Antibody Fv variants against an XRE family transcriptional regulator

The target is an XRE family transcriptional regulator from Hyphomicrobiales.

Target sequence (residues unprefixed): MLTTGNQLRAARGLVAMAQEALAAAAGVHVNTIRKMEAHAAGVITSPAHIVLKVQLALEAAGVEFLNHGRPGVRLQGGQSRHEGGESHDQA

Starting Fv (heavy chain H: and light chain L:, each numbered sequentially): VH: EVQLVQSGAEVKKPGSSVKVSCKASGYTFRDYSISWVRQAPGQGLEWMGEIFIFFGAAYYAQKFQGRVTITADESTSTAYMELSSLRSEDTAVYYCARPRTLLGALAYWGQGTLVTVSS VL: NFMLTQPHSVSESPGKTVTISCTRSSGKIIFFLYQWYQQRPGSAPTTVIYRGSRRPSGVPDRFSGSIDSSSNSASLTISGLKTEDEADYYCQSLDIRAVIRVFGGGTKLTVL

Structure prediction before any mutation:
């Protein structure tokens, strides 16, 4: 699950998404992404439905969120393929 | 070993409500959503809604807005779907399903629950 | 808000190739995710394609998915048809921003 600012920043880096592109993909304001990332190692305090939308946009872009007591992120496994059909212009 | 086990078949009168349960096992219940999908006899699949348990958020298809409520109990690893103001058109098999990822393909399906609405 | 239109039925002979279309009524196809499900009589659906073109473990590589922006449609292609492929097939779109799923009406595939 997406829980920390650094986890969000790392996830965005894995799929080469600018903050503005992620905000458009998630249907949130870019300032929301900036606030979430500003938590750094700390826990994101944004409303749960906002965090969900941001996580869903990153999973659609090919990110997997790791939890189980250790926040992490990785690309979804196997042959990484980016296809049309994402809800935004990132690919 | 992911399993979704649903409550048994029900016969309901028009105007009543039904509450179907879906007990999950073999994974960390809160880490995934539970989706509800129905299929009327001889008809296609129809998405009703989904609960994102970790986030405490539920989303519904417009058709069911105001009639359906989807909830979850983390202590029992059980999701629920309640459909109110039942009509004969609500006669269907009701499935719970878990996606592969948070909002991915529905990879694990319950056995289905037949709800029959008859006068 | 939108519909996914599939042909009601398709048929083809064993060993041949069939393509099942899924046309989106509004919004550009490239902005959404697409899944395909196979449902045999008396069974719950199983996933055969996710994220437009990826196969779950255990799905043969003769199943493939594609997106065509000019026709605003997703497609499931099954090559080397086998009699066991006879089933109902559903496309599904994910709308990430609205957090909703929409199924197509389904296609009955007959292998004859």

All structures and effects on binding are computed, not measured, and reflect how a prediction model judges the interface.

Variant 1. L:R97P, in CDR-L3, is predicted to boost binding. The arginine lies against A25, whereas in the shifted pose the proline meets A26 and G27 and makes a backbone hydrogen bond to K53. Its rigid ring may shape the loop to fit this helix end. Elsewhere, H:L102 gains M1, and L:R51 loses its hydrogen bond to the A60 backbone. This variant becomes the baseline.

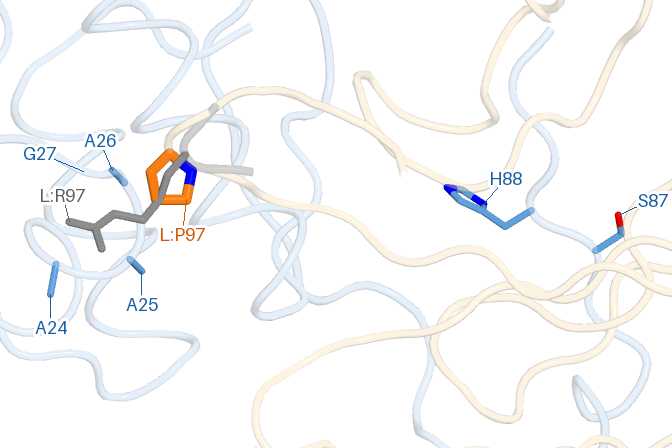
L:R97P near A25, A26 and G27, with the old side chain in gray, the new one in orange and target residues in blue. Dashes in these pictures mark polar contacts in a single prediction; the text goes by what most predictions agree on, which may be fewer bonds.

Variant 2. H:R100S in CDR-H3 and L:L33V in CDR-L1 together score level with the baseline. The pose shifts, and the arginine's salt bridge to D89 gives way to serine packing and hydrogen bonding with Q79. The shorter valine only grazes A60, where the leucine rests. Gains and losses may cancel, and neither mutation is kept.

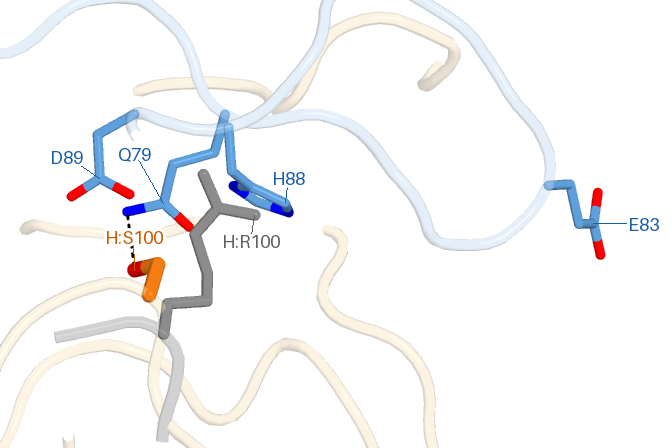
H:R100S with Q79, E83, H88 and D89.

Variant 3. Combining H:D31N in CDR-H1 with H:L102Y in CDR-H3 is expected to reduce affinity. The tyrosine retains M1 and Q55 and spreads onto L52, L56 and E59, but the backbone hydrogen bond to E59 disappears as the pose moves. The larger ring may displace the loop. H:31 makes only marginal contact in either form, although its share is not isolated. The baseline stands.

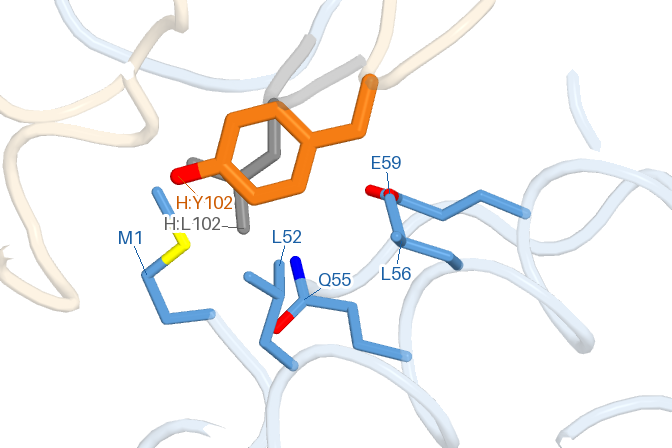
H:L102Y among M1, L52, Q55, L56 and E59.

Variant 4. L:S57R, in CDR-L2, leaves predicted binding about the same. The serine has no stable contact, and the arginine only brushes E83, apparently too loosely for the opposite charges to matter. The mutation is not retained.

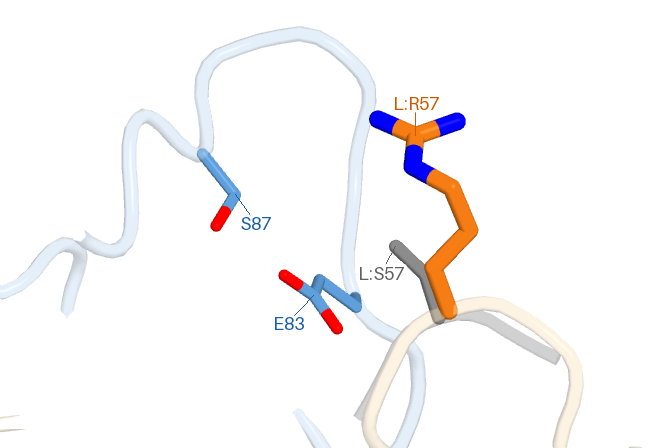
L:S57R with E83 and S87.

Variant 5. H:F55L in CDR-H2 with H:Y108F in CDR-H3 is predicted to diminish binding sharply. In the baseline, H:F55 sits in a nonpolar patch formed by M1, A48, V51 and L52, while H:Y108 has no consistent partner. The variant cannot be placed reliably on the target, so its contacts are unknown. Loss of the H:F55 ring is the likelier cause, and both mutations are discarded.

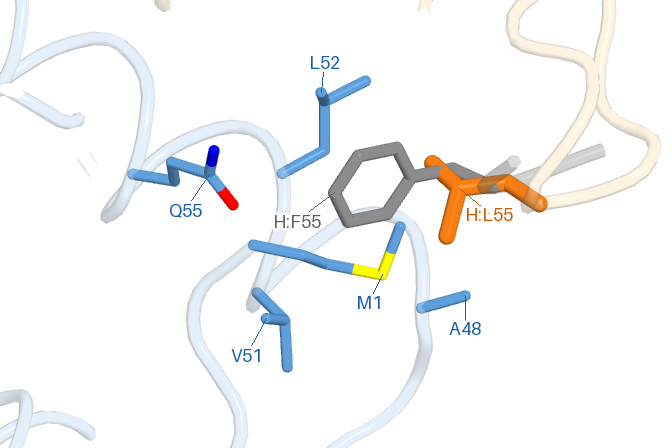
H:F55L with M1, A48, V51, L52 and Q55.

Variant 6. The pair H:G26F in CDR-H1 and L:P97W in CDR-L3 scores far below the baseline. H:26 engages the target in neither form. The tryptophan keeps G27 but loses A26 and the backbone hydrogen bond to K53. In the altered pose, L:V99 also leaves K53, while H:F54 gains T3. A bulky replacement for proline may distort CDR-L3, though an indirect effect of losing the glycine is also possible. Neither is kept.

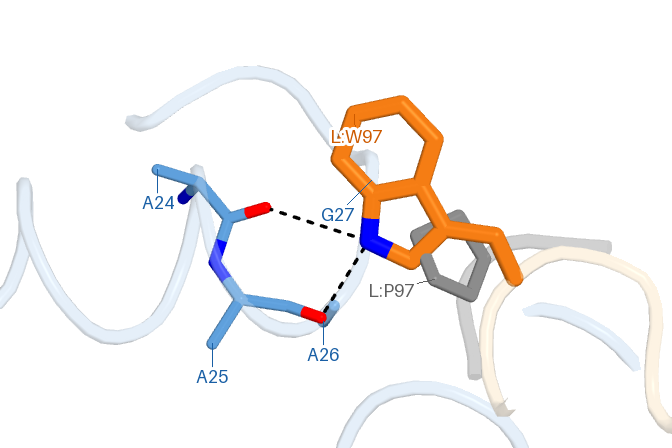
L:P97W beside A24, A25, A26 and G27.

Variant 7. H:Y59L in CDR-H2 plus L:I96F in CDR-L3 is expected to hurt binding. The leucine gives up the tyrosine's contact with L52. The phenylalanine covers L56, A57 and A60 as the isoleucine does, but the pose changes: L:L33 loses A60, L:P97 loses G27 and its K53 hydrogen bond, and L:R54 gains G78. Either reduced cover of L52 or crowding by the new ring could be responsible. The baseline is unchanged.

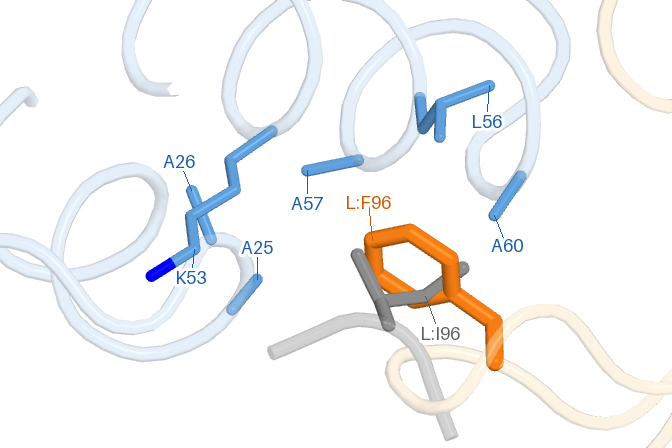
L:I96F with A26, K53, L56, A57 and A60.

Variant 8. With H:D31P in CDR-H1 and H:F54S in CDR-H2, the design scores far below the baseline. The phenylalanine leans on M1, which the serine scarcely reaches, and the proline loses the aspartate's faint contact with M1 and H68. As the Fv repositions, H:F55 leaves A48 and H:L102 leaves M1 and Q55. The H:F54 ring may support this nonpolar cluster, but proline could also strain CDR-H1. Both are dropped.

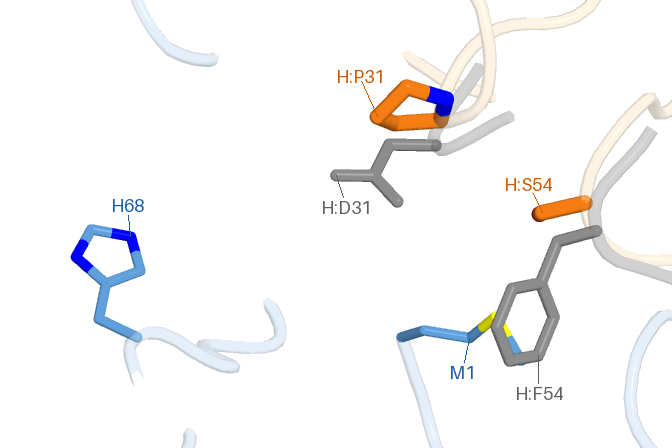
H:F54S and H:D31P with M1 and H68.

Variant 9. L:F32G in CDR-L1 with L:R54E in CDR-L2 is expected to enhance affinity. The phenylalanine has no persistent contact and the glycine only skims A60, while the glutamate loses the arginine's contact with G77. These local changes do not explain the gain. It may come from the adjusted pose, which brings H:T101 onto E59 and L:R51 onto G62 while taking L:L33 off A60. Both mutations enter the baseline.

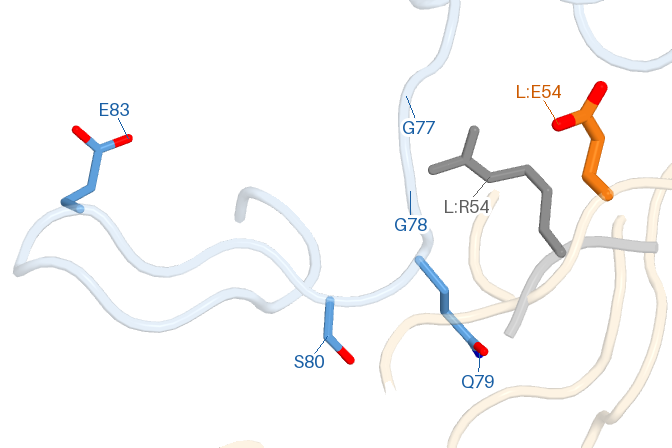
L:R54E with G77, G78, Q79, S80 and E83.

Variant 10. H:F55T in CDR-H2 together with L:R51I in CDR-L2 is expected to reduce affinity greatly. Threonine is probably too small to span M1, A48, V51 and L52. Isoleucine cannot supply the side-chain hydrogen bonding of L:R51, which bonds to Q76 and also contacts G62. No dependable binding mode emerges, and the two effects cannot be separated. The baseline stands.

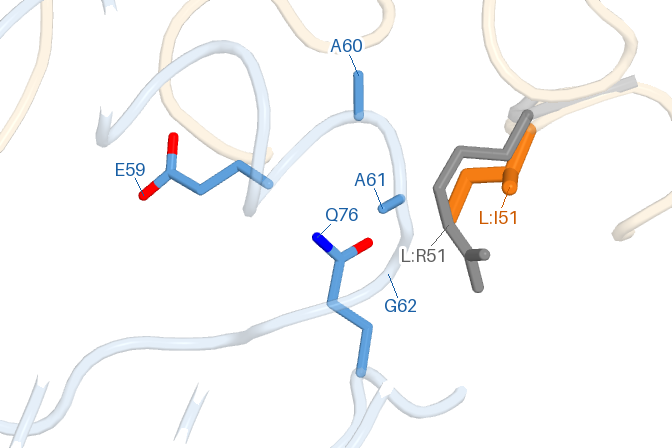
L:R51I, overlaid on the baseline pose, with E59, A60, G62 and Q76.

Variant 11. H:F52L in CDR-H2 and the framework mutation L:Y50T are predicted to diminish binding severely. The leucine still meets the target's L52, but the threonine lacks the tyrosine's hydrogen bond to the G77 backbone. In the new pose, H:L102 and H:L103 gain L52 and L:L33 regains A60, while H:F55 loses V51, H:T101 loses E59 and H:L102 loses Q55. Either aromatic residue may help orient the Fv, and both stay in the baseline.

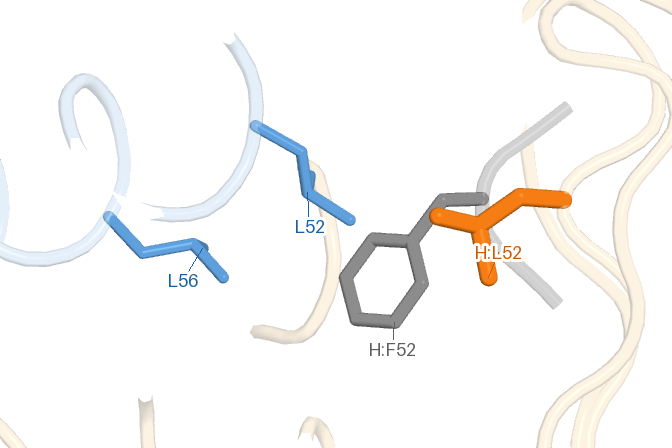
H:F52L with the target's L52 and L56.

Variant 12. H:F55Y in CDR-H2 paired with L:P97A in CDR-L3 scores far below the baseline. The tyrosine keeps the phenylalanine's partners and adds a hydrogen bond to Q55. The alanine preserves the backbone bond to K53 but loses A26 and G27. The pose also moves L:L33 onto A60 and H:T101 off E59. The cost may lie in losing proline's packing and rigidity, or in bringing a hydroxyl to a nonpolar patch. Neither is retained.

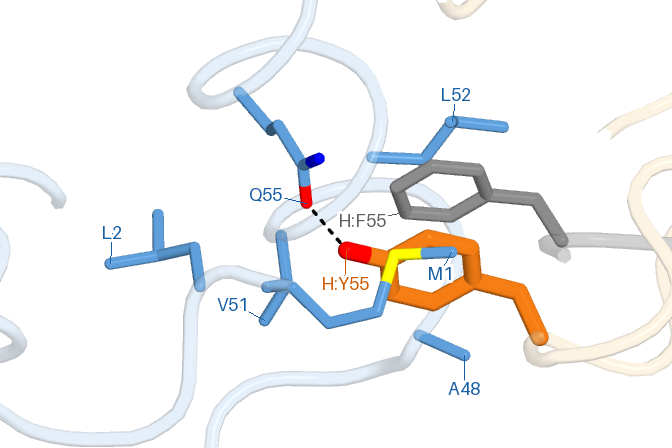
H:F55Y among M1, A48, V51, L52 and Q55.

Variant 13. H:L103A, in CDR-H3, is expected to help binding. The alanine still contacts L56 and adds a backbone hydrogen bond to E59, suggesting that a smaller side chain lets the loop approach the helix. As the pose adjusts, L:L33 gains A60 and L:I96 gains A26, while H:T101 releases E59, H:L102 releases Q55 and L:R51 releases G62. The mutation joins the baseline.

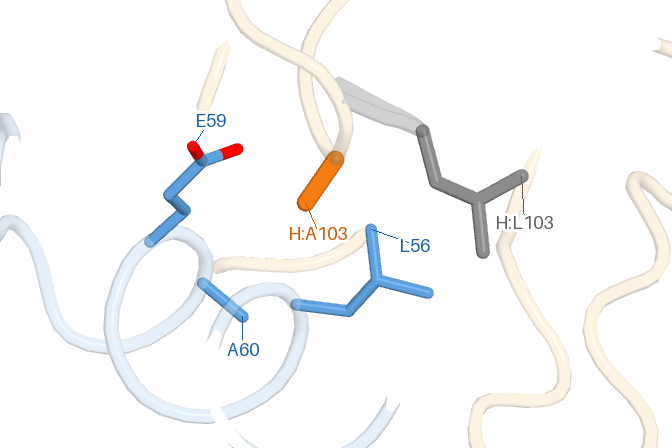
H:L103A beside L56, E59 and A60.

Variant 14. H:F55D, in CDR-H2, is predicted to diminish binding. The pose shifts, and the aspartate holds only A48, giving up M1, V51 and L52. This single mutation isolates the position and suggests that a short, charged side chain suits the hydrophobic patch poorly. The phenylalanine stays.

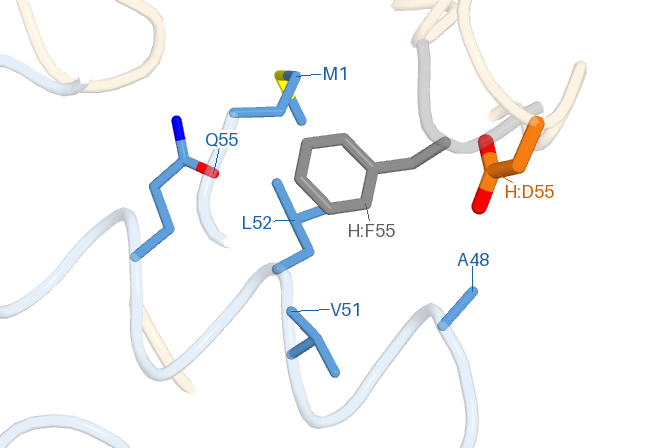
H:F55D with M1, A48, V51, L52 and Q55.

Variant 15. H:D31S, in CDR-H1, scores about the same as the baseline. The aspartate now hydrogen bonds to H68, whereas the serine, in a shifted pose, has only a glancing contact with M1. That bond appears to contribute little, and the mutation is not adopted.

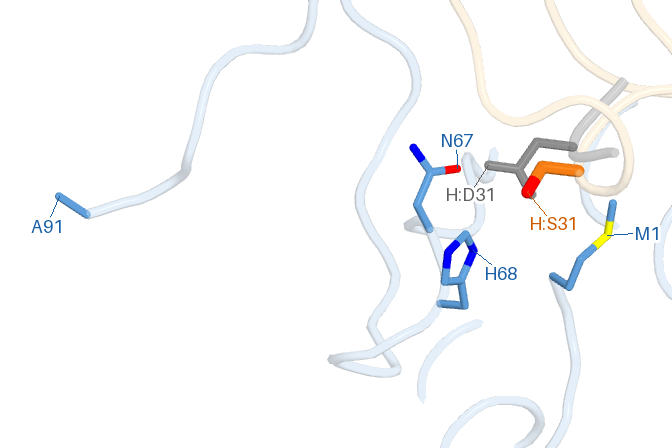
H:D31S with M1, N67, H68 and A91.

The best design is variant 13, which carries L:R97P, L:F32G, L:R54E and H:L103A. It scores far above the starting Fv, and its interface is predicted with confidence.

Final sequence: VH: EVQLVQSGAEVKKPGSSVKVSCKASGYTFRDYSISWVRQAPGQGLEWMGEIFIFFGAAYYAQKFQGRVTITADESTSTAYMELSSLRSEDTAVYYCARPRTLAGALAYWGQGTLVTVSS VL: NFMLTQPHSVSESPGKTVTISCTRSSGKIIFGLYQWYQQRPGSAPTTVIYRGSERPSGVPDRFSGSIDSSSNSASLTISGLKTEDEADYYCQSLDIPAVIRVFGGGTKLTVL

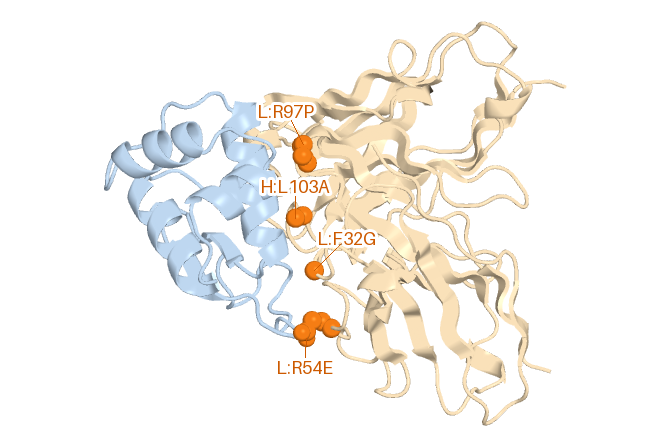
The final complex, with the target in pale blue, the Fv in pale orange and side chains that differ from the start as orange spheres.

The predictions favor a binder that covers the target's nonpolar surface closely and adds backbone hydrogen bonds. CDR-H2 supplies aromatic rings: H:F55 over M1, A48, V51 and L52, H:F54 against M1 and T3, and H:F52 and H:Y59 against L52. Only H:F55 is tested alone, so support for the others is less direct. In CDR-H3, leucine at H:102 and a small alanine at H:103 are preferred, with both backbones bonding to E59. In CDR-L3, proline at L:97 fits against G27 and bonds through its backbone to K53, while the aliphatic L:L94, L:I96 and L:V99 cover L56. L:R51 provides polar contacts to Q76 and the G77 backbone, and L:G32 and L:E54 are favored as a pair.

The predictions disfavor aspartate at H:55 and, on the evidence of paired mutations, smaller replacements for the CDR-H2 rings or bulky aromatics at H:102, L:96 and L:97. The polar substitutions H:D31S, H:R100S (with L:L33V) and L:S57R make little computed difference.